Editing a nanobody against a glutaredoxin domain-containing protein

The target, a glutaredoxin domain-containing protein from the Terrabacteria group: MSMFSTLSPYGRLSAPPVVPVVVYGRRWCGLTQMVRRYLDRNGIPYEYVDLDAHPEARSRLAWMTGGRVYNPVVYVGGEVLVQPTIGELQWALSRSGQR

The starting binder, a nanobody (VHH): EVQLVESGGGVVQPGGSLRLSCAASGFDIDLYDMYWYRQAAGIERELIASIYLLDRTKYVDSVKGRFTISRDNSENTMYLQMNSLRAEDTGLYYCASRKFKFTGGPPGKLYWGQGTLVTVSS

A model of the two together, with the target as the first chain:
């Protein structure tokens, strides 16, 4: 049974599904924490991967993004957002709820 | 160019195990979301497991705890370890892939393998 109906503030879903949202970033990165704060405030479940605590993840991610470490990288249901604005994050969350 | 080839299907008794493989060519699987779907007779194909950015995984409830998706980037191959198999797991198993979608781009195309048959019967 698929539940697609609650969409506010990040989409419409009749019950909150487990949307695969992962924030990859350093703990002491302001942009990373801004994204986390936004997700927390809006009740959006996500996993946080601290790139300083996971150097293998940092290396793999840097390789995928052209050889540089970006903070944050946010995965939202098939989209990889590199250092998104809150607006870009909101838009991606809206699309993932409408799949 | 993009190809996915499943293998490892077969006939197994209830409670048994199988390991499916999905060998990929034409792309680096580390840059793609990878999926296992299954299709029982007369039913639409259903997503059962996914492995995505940095090997994060997700499962449907019916297989959670029994099936494990993984990949080996050096062999460019994805796996599905299936334990505690049940008759209702019988079906055609497909792997699928979709390139990561970066902000501002169109969604990636979903590529499919041809399937490998799993039969669980006593």
């Amino acid at each position: 049974m698929s539940m697609f109906s609650t969409l506010s503030p990040y989409g419409r879903l009749s019950a909150p599904p487990v949307v695969p949202v992962v924030v990859y970033g350093r703990r002491w990165c302001g942009l990373t924490q801004m994204v986390r704060r936004y997700l927390d405030r809006n009740g959006i479940p996500y996993e946080y991967v601290d790139l300083d605590a996971h150097p293998e993840a940092r290396s793999r991610l840097a390789w995928m993004t052209g050889g540089r470490v970006y903070n944050p990288v946010v995965y939202v249901g098939g989209e990889v957002l590199v250092q998104p604005t809150i607006g870009e994050l909101q838009w991606a969350l809206s699309r993932s709820g409408q799949r | 160019e993009v190809q996915l080839v499943e293998s490892g299907g077969g006939v197994v008794q209830p409670g048994g195990s199988l390991r499916l493989s999905c060998a990929a060519s034409g792309f680096d699987i580390d840059l793609y979301d990878m999926y296992w779907y299954r299709q029982a007779a007369g039913i639409e194909r259903e997503l059962i497991a996914s492995i995505y950015l940095l090997d994060r995984t997700k499962y449907v409830d019916s297989v959670k705890g029994r099936f494990t998706i993984s990949r080996d980037n050096s062999e460019n191959t994805m796996y599905l370890q299936m334990n505690s198999l049940r008759a209702e797991d019988t079906g055609l198993y497909y792997c699928a892939s979709r390139k990561f979608k970066f902000t501002g781009g169109p969604p990636g195309k979903l590529y499919w393998g041809q399937g490998t048959l799993v039969t669980v019967s006593s």

The site spans the target's strand residues Tyr24, Tyr75 and Val80 and a helical stretch carrying Leu61, Trp63 and Met64. This largely nonpolar surface is accompanied by the charged Glu47 and Arg60, and the nanobody meets it with its binding loops, CDR1, CDR2 and CDR3. Numbering is sequential along each chain, with no antibody scheme. All structures and effects here come from comparing computed models, and none is measured.

1. What does Arg56→Lys/Lys58→Pro/Phe100→Arg do to the starting binder? Arg56 forms a salt bridge with target Glu47, Lys58 hydrogen-bonds to the backbone of target Val18, and Phe100 lies against target Tyr75 and Val80. The combination is expected to hurt. The mutant cannot be placed reliably on the target, so its contacts are unknown, though proline cannot supply lysine's hydrogen bond and arginine may suit the nonpolar patch poorly.

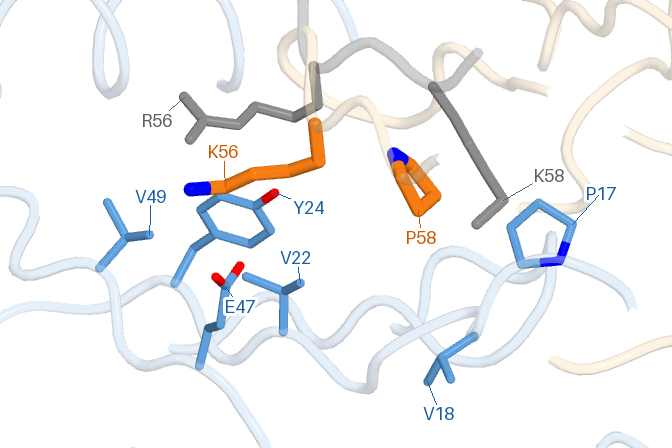
Arg56→Lys/Lys58→Pro near target Val18, Val22 and Glu47, with old side chains gray, new ones orange and target residues blue. Dashes in these pictures mark polar contacts in a single prediction; the discussion ignores those that don't recur across predictions.

2. How does Tyr52→Phe/Leu53→Phe fare in CDR2? Tyr52 touches target Pro20 and Tyr75, while Leu53 nestles among target Tyr24, Leu61, Met64, Tyr75 and Val80. Predicted affinity is about the same, and the starting design stays. Both new rings keep those partners, and Phe52 adds target Val22. Binder Leu31, however, leaves target Trp63 and Met64, so gains and losses may cancel.

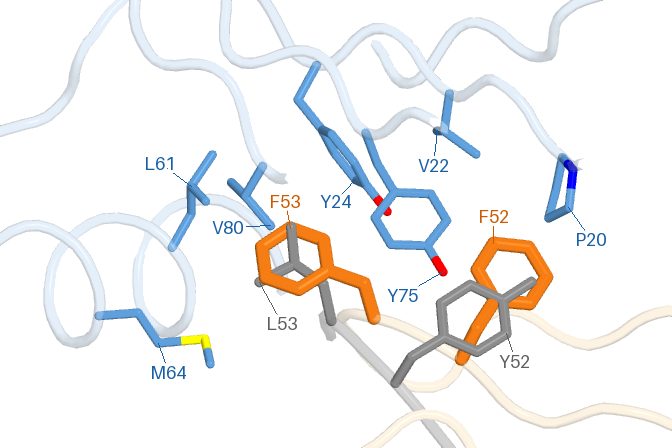
Tyr52→Phe/Leu53→Phe among target Pro20, Tyr24, Met64 and Tyr75.

3. What about Leu31→Met/Lys58→Ile/Phe102→Val, an edit in each loop? Leu31 rests on target Trp63 and Met64, Lys58 bonds to target Val18, and Phe102 covers target Val80. This is a poorer predicted binder. No dependable arrangement emerges, but isoleucine's side chain cannot hydrogen-bond and valine has less reach than phenylalanine, and either could contribute.

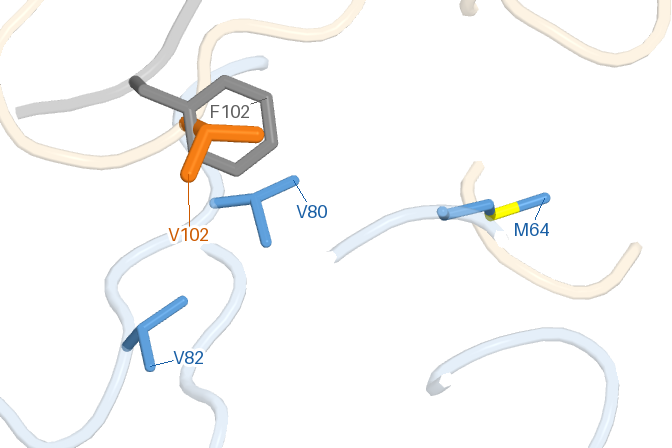
Phe102→Val beside target Met64, Val80 and Val82.

4. What follows from Asp28→Leu/Tyr52→Glu/Lys58→Tyr? Asp28 only grazes target Trp63, Tyr52 meets target Pro20 and Tyr75, and Lys58 bonds to target Val18. Predicted affinity hardly moves, and the edits are dropped. Glu52 hydrogen-bonds to target Tyr75, and Tyr58 takes over the contact with target Pro20. These gains may offset losses elsewhere, including binder Asp30's salt bridge to target Arg60.

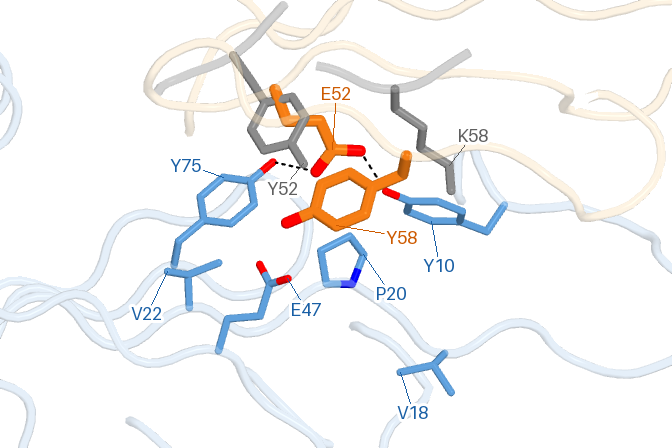
Tyr52→Glu/Lys58→Tyr near target Val18, Pro20 and Tyr75.

5. Does Arg56→Ile/Gly104→Leu help or hurt? Arg56 pairs with target Glu47, while Gly104 in CDR3 has no lasting partner. It is expected to help, and the mutant becomes the best design so far. The binder shifts: Ile56 meets target Val22, Leu104 lies against target Glu88 and Trp91, and binder Lys58 takes over the salt bridge to Glu47. Adding nonpolar contact while preserving that charge pair is a likely reason, though neither edit is tested alone.

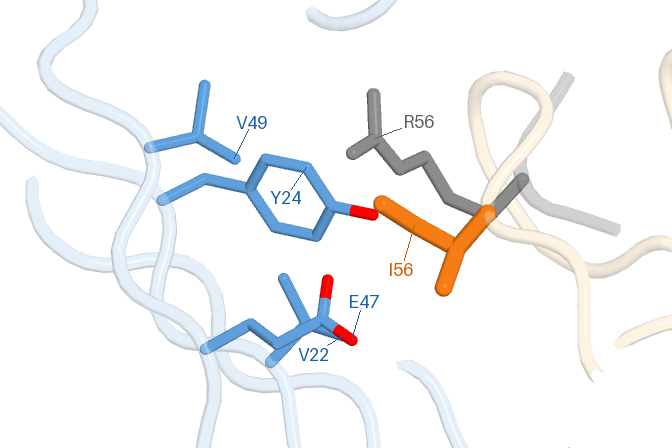
Arg56→Ile beside target Val22, Tyr24, Glu47 and Val49.

6. What happens with Tyr52→Gly alone? The tyrosine sits against target Pro20 and Tyr75. Predicted affinity is much lower, and the model finds no convincing placement. Glycine removes the whole side chain and loosens the backbone, so it probably leaves a gap, unsettles CDR2, or both.

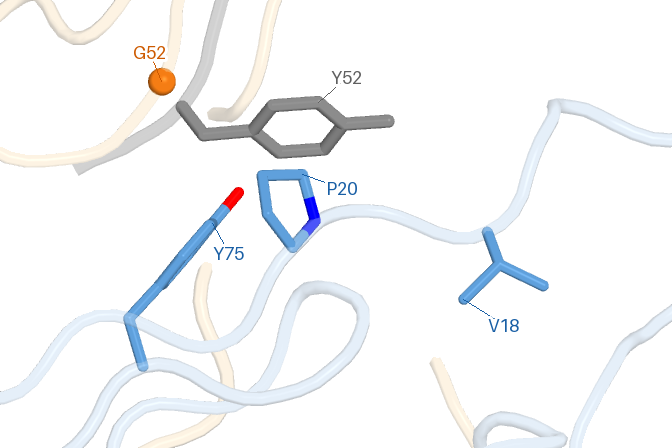
Tyr52→Gly near target Val18, Pro20 and Tyr75.

7. How does the binder respond to Lys101→Arg? This CDR3 lysine forms backbone-to-backbone hydrogen bonds with target Gly78 and Val80. Predicted affinity is essentially unchanged, so lysine stays. Arginine keeps those bonds and adds a salt bridge to target Glu79, but it also approaches the positive target Arg95, whose repulsion may cancel the gain.

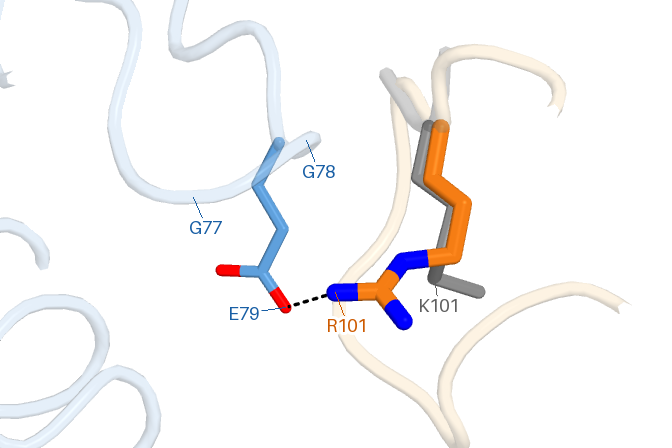
Lys101→Arg beside target Gly77, Gly78 and Glu79.

8. What comes of Asp30→Pro/Phe100→Ser/Leu104→Ile? Asp30 pairs with target Arg60, Phe100 covers target Tyr75 and Val80, and Leu104 touches target Glu88 and Trp91. Together the edits are expected to hurt. The modelled complex is too uncertain to read, but removing an acid and replacing a large ring with a small polar group are both plausible costs.

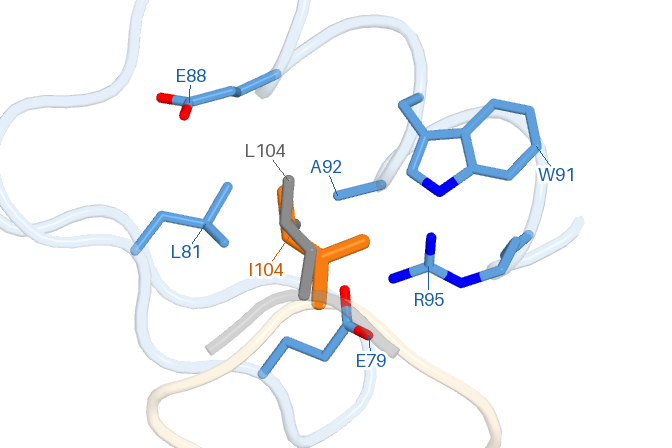
Leu104→Ile near target Leu81, Glu88, Trp91 and Arg95.

9. Where does Lys58→Arg/Gly108→Phe lead? Lys58 now pairs with target Glu47, and Gly108 in CDR3 makes no consistent contact. Predicted affinity is higher, and both edits are carried forward. Arg58 keeps the same salt bridge and Phe108 finds no regular partner, so the contacts do not explain the gain.

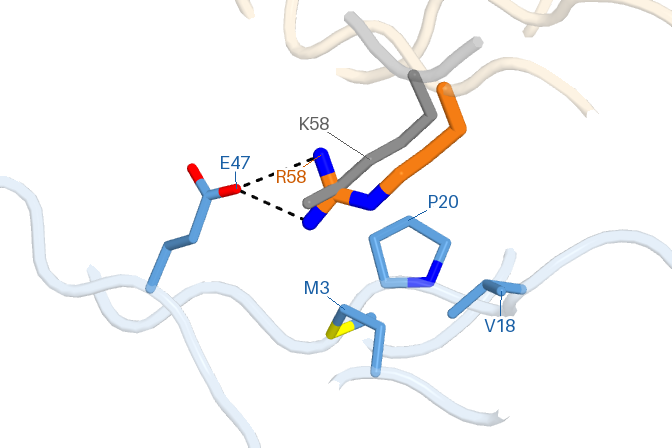
Lys58→Arg near target Val18, Pro20 and Glu47.

10. What is the effect of Tyr52→Phe/Phe100→Arg? Both old rings touch target Tyr75, with Tyr52 also on target Pro20 and Phe100 on target Val80. The mutant is a poorer predicted binder. Phe52 keeps its partners, whereas Arg100 retains Val80 but loses Tyr75, and binder Leu31 and Leu54 lose some packing. Suspicion falls on the charged residue at 100, although the pair does not isolate it.

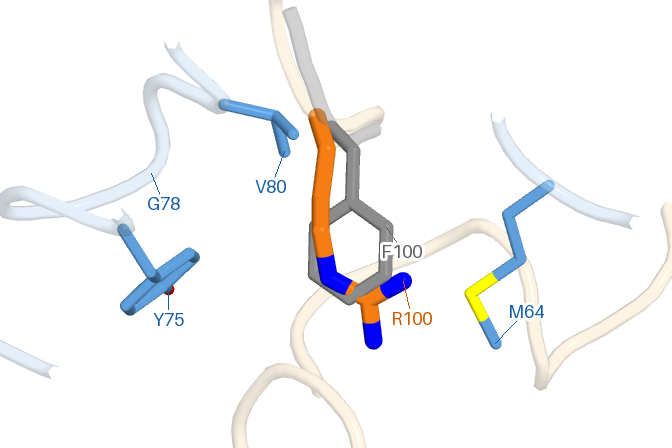
Phe100→Arg among target Met64, Tyr75, Gly78 and Val80.

11. How does Tyr52→Phe/Lys101→Arg/Leu104→Gly compare with the best design so far? Tyr52 meets target Pro20 and Tyr75, Lys101 bonds to the target's backbone, and Leu104 rests on target Glu88 and Trp91. Predicted affinity is lower. Phe52 and Arg101 preserve the old contacts, but Gly104 merely brushes target Glu79. Losing leucine is the likeliest cause, since the other edits appear tolerated in mutants 2 and 7.

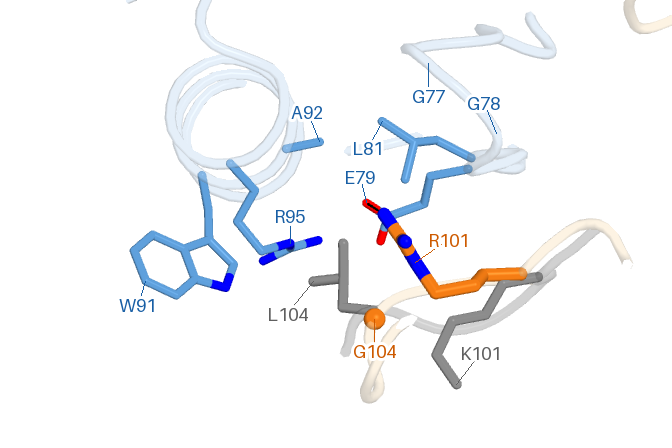
Lys101→Arg/Leu104→Gly near target Gly78, Glu79, Trp91 and Arg95.

12. And Asp55→Tyr/Phe102→Met? Asp55 in CDR2 forms a salt bridge with target Arg60, and Phe102 lies on target Val80. The pair is expected to hurt. Met102 still reaches Val80, while Tyr55 only skims target Glu56. The lost charge pair probably matters, though methionine may share the blame.

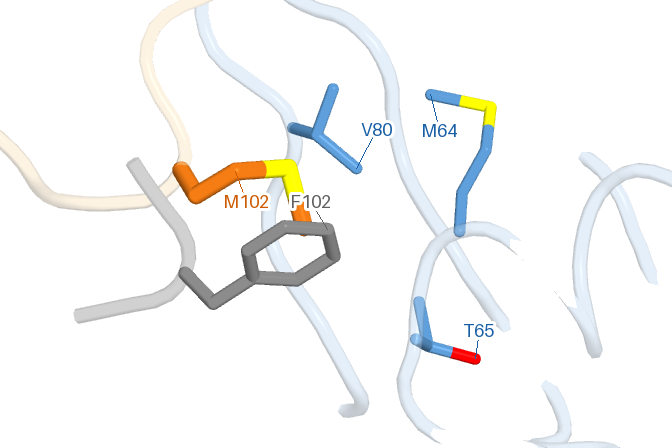
Phe102→Met beside target Met64, Thr65 and Val80.

13. What does Tyr52→Trp/Lys101→Ser/Gly105→Ala bring? Tyr52 touches target Pro20 and Tyr75, Lys101 bonds through its backbone to target Gly78 and Val80, and Gly105 does so to target Arg95. The result is a poorer predicted binder. All those contacts survive, and Trp52 adds target Gly77. Binder Leu31 loses target Met64, but the contacts otherwise offer little explanation.

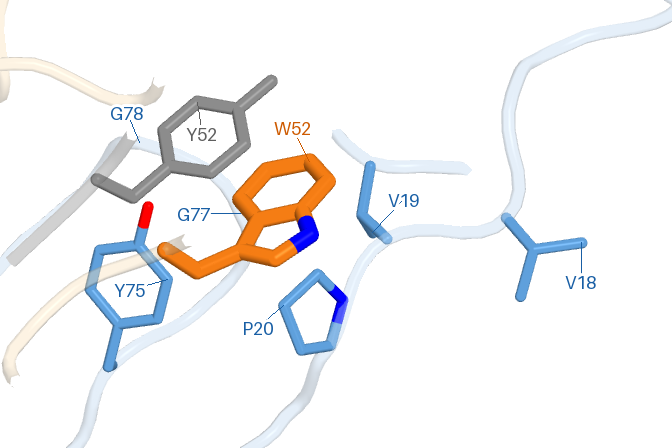
Tyr52→Trp near target Pro20, Tyr75 and Gly77.

14. How does Leu53→Asp/Arg58→Met/Gly105→Arg turn out? Leu53 sits in the target's nonpolar cluster around Tyr24, Met64 and Val80, Arg58 pairs with target Glu47, and Gly105 bonds to target Arg95. Predicted affinity is far lower, with no trustworthy model of the complex. Each edit could be costly: aspartate brings charge into a greasy cluster, methionine cannot form the salt bridge, and arginine may repel Arg95.

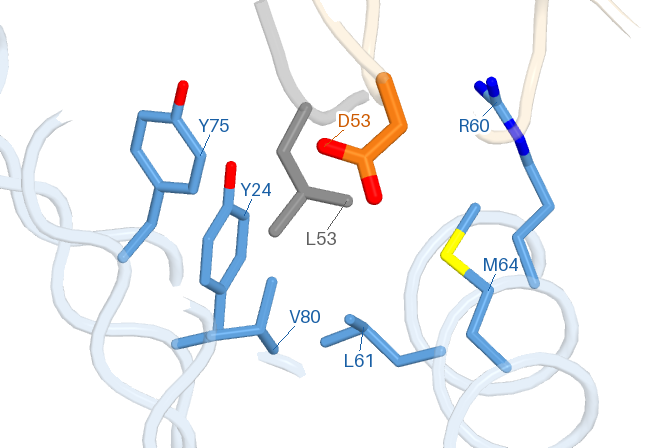
Leu53→Asp, laid onto the earlier design's pose, among target Tyr24, Leu61, Met64, Tyr75 and Val80.

15. What does Ile56→Pro/Arg58→Glu do in CDR2? Ile56 contacts target Val22, and Arg58 pairs with target Glu47. The edits are expected to hurt badly. The binder's position is unresolved, but glutamate would face a like charge, and proline may distort the local backbone.

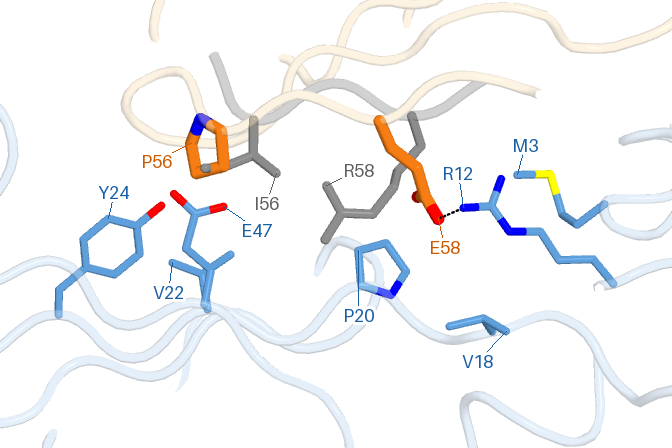
Ile56→Pro/Arg58→Glu near target Pro20, Val22, Tyr24 and Glu47.

16. What happens with Leu31→Phe/Phe100→Leu/Lys101→Arg? Leu31 touches target Met64, Phe100 covers target Tyr75 and Val80, and Lys101 bonds to the target's backbone. This is a better predicted binder and becomes the best design so far. Phe31 reaches target Trp63 as well as Met64, Leu100 adds target Gly78 to its partners, and Arg101 also leans on target Glu79. Since Lys101→Arg alone is neutral in mutant 7, a closer nonpolar fit at 31 or 100 is the likelier source.

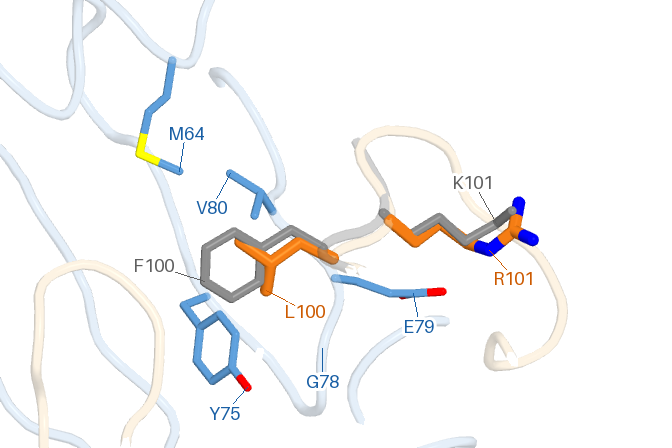
Phe100→Leu/Lys101→Arg beside target Tyr75, Gly78, Glu79 and Val80.

17. How does Tyr52→Ile fare on its own? The ring still lies against target Pro20 and Tyr75. Predicted affinity is higher, and the edit is kept. Isoleucine holds both partners, and neighbouring binder Leu53 gains contact with target Leu61. A compact, branched side chain may fill the space that glycine leaves empty while letting the loop settle better than a ring does.

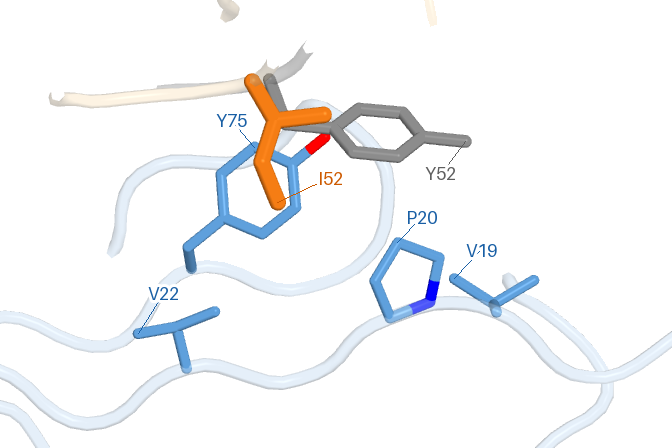
Tyr52→Ile near target Pro20, Val22 and Tyr75.

18. What about Ile56→Tyr/Pro107→Leu? Ile56 rests on target Val22, and Pro107 in CDR3 makes only glancing contact with target Gly77. The mutant is a much poorer predicted binder. Yet Tyr56 keeps Val22 and hydrogen-bonds to target Glu47, while Leu107 meets target Gly78. These contacts do not account for the drop; crowding at 56 or a less rigid CDR3 are possibilities.

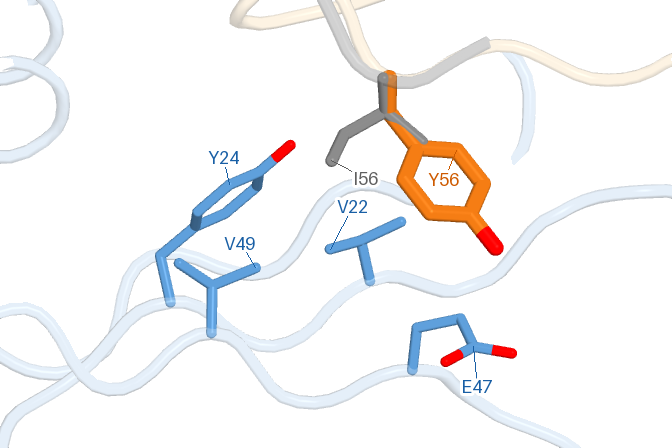
Ile56→Tyr beside target Val22, Tyr24, Glu47 and Val49.

19. What results from Phe31→Asp/Asp33→Asn/Leu104→Gly? Phe31 covers target Trp63 and Met64, Asp33 hydrogen-bonds to target Tyr75, and Leu104 touches target Glu88. Predicted affinity is sharply lower, and no reliable binding geometry appears. Stripping nonpolar side chains from CDR1 and CDR3 is a plausible cause, though the effect of Asn33 cannot be separated.

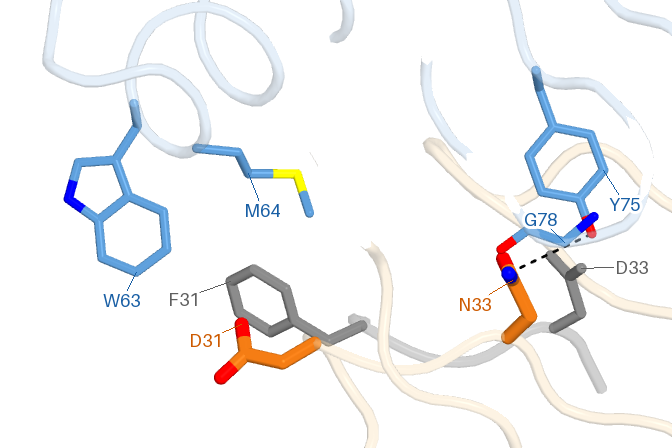
Phe31→Asp/Asp33→Asn near target Trp63, Met64, Tyr75 and Gly78.

The best design overall is mutant 17, a far better predicted binder than the start. It carries Leu31→Phe/Tyr52→Ile/Arg56→Ile/Lys58→Arg/Phe100→Leu/Lys101→Arg/Gly104→Leu/Gly108→Phe.

Its sequence: EVQLVESGGGVVQPGGSLRLSCAASGFDIDFYDMYWYRQAAGIERELIASIILLDITRYVDSVKGRFTISRDNSENTMYLQMNSLRAEDTGLYYCASRKLRFTLGPPFKLYWGQGTLVTVSS

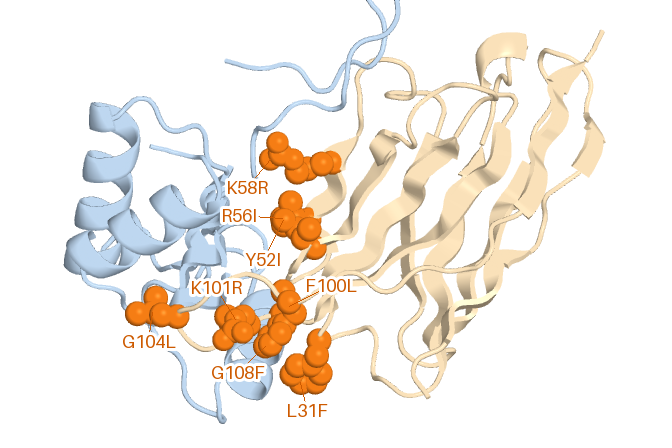
The whole final complex, with the target pale blue, the binder pale orange and side chains that differ from the start as orange spheres.

What, then, does this target want from a binder? The predictions favor a nonpolar core, with binder Ile52, Leu53 and Leu100 gathered around target Tyr75, Leu54 against target Tyr24 and Leu61, and Phe31 and Phe102 on target Met64. Around it, they favor isoleucine at 56, facing target Val22, and leucine at 104, facing target Glu88. Only Ile52 shows its benefit as a single edit; the other gains belong to combinations.

The favored designs also keep their polar anchors: binder Asp30 and Asp55 pair with target Arg60, Asp33 bonds to target Tyr75, and the backbone at 101 bonds to target Gly78 and Val80, whether the side chain is lysine or arginine. They retain a positive residue at 58, although in the final model Arg58 lies against target Phe4 and Pro20 instead of pairing with Glu47.

The predictions disfavor glycine at 52, along with combinations that put charge at 31, 53 or 100, remove the acids at 30 or 55, strip the side chain from 104, or place proline at 30, 56 or 58. Extra bulk and extra contacts do not by themselves bring higher predicted affinity.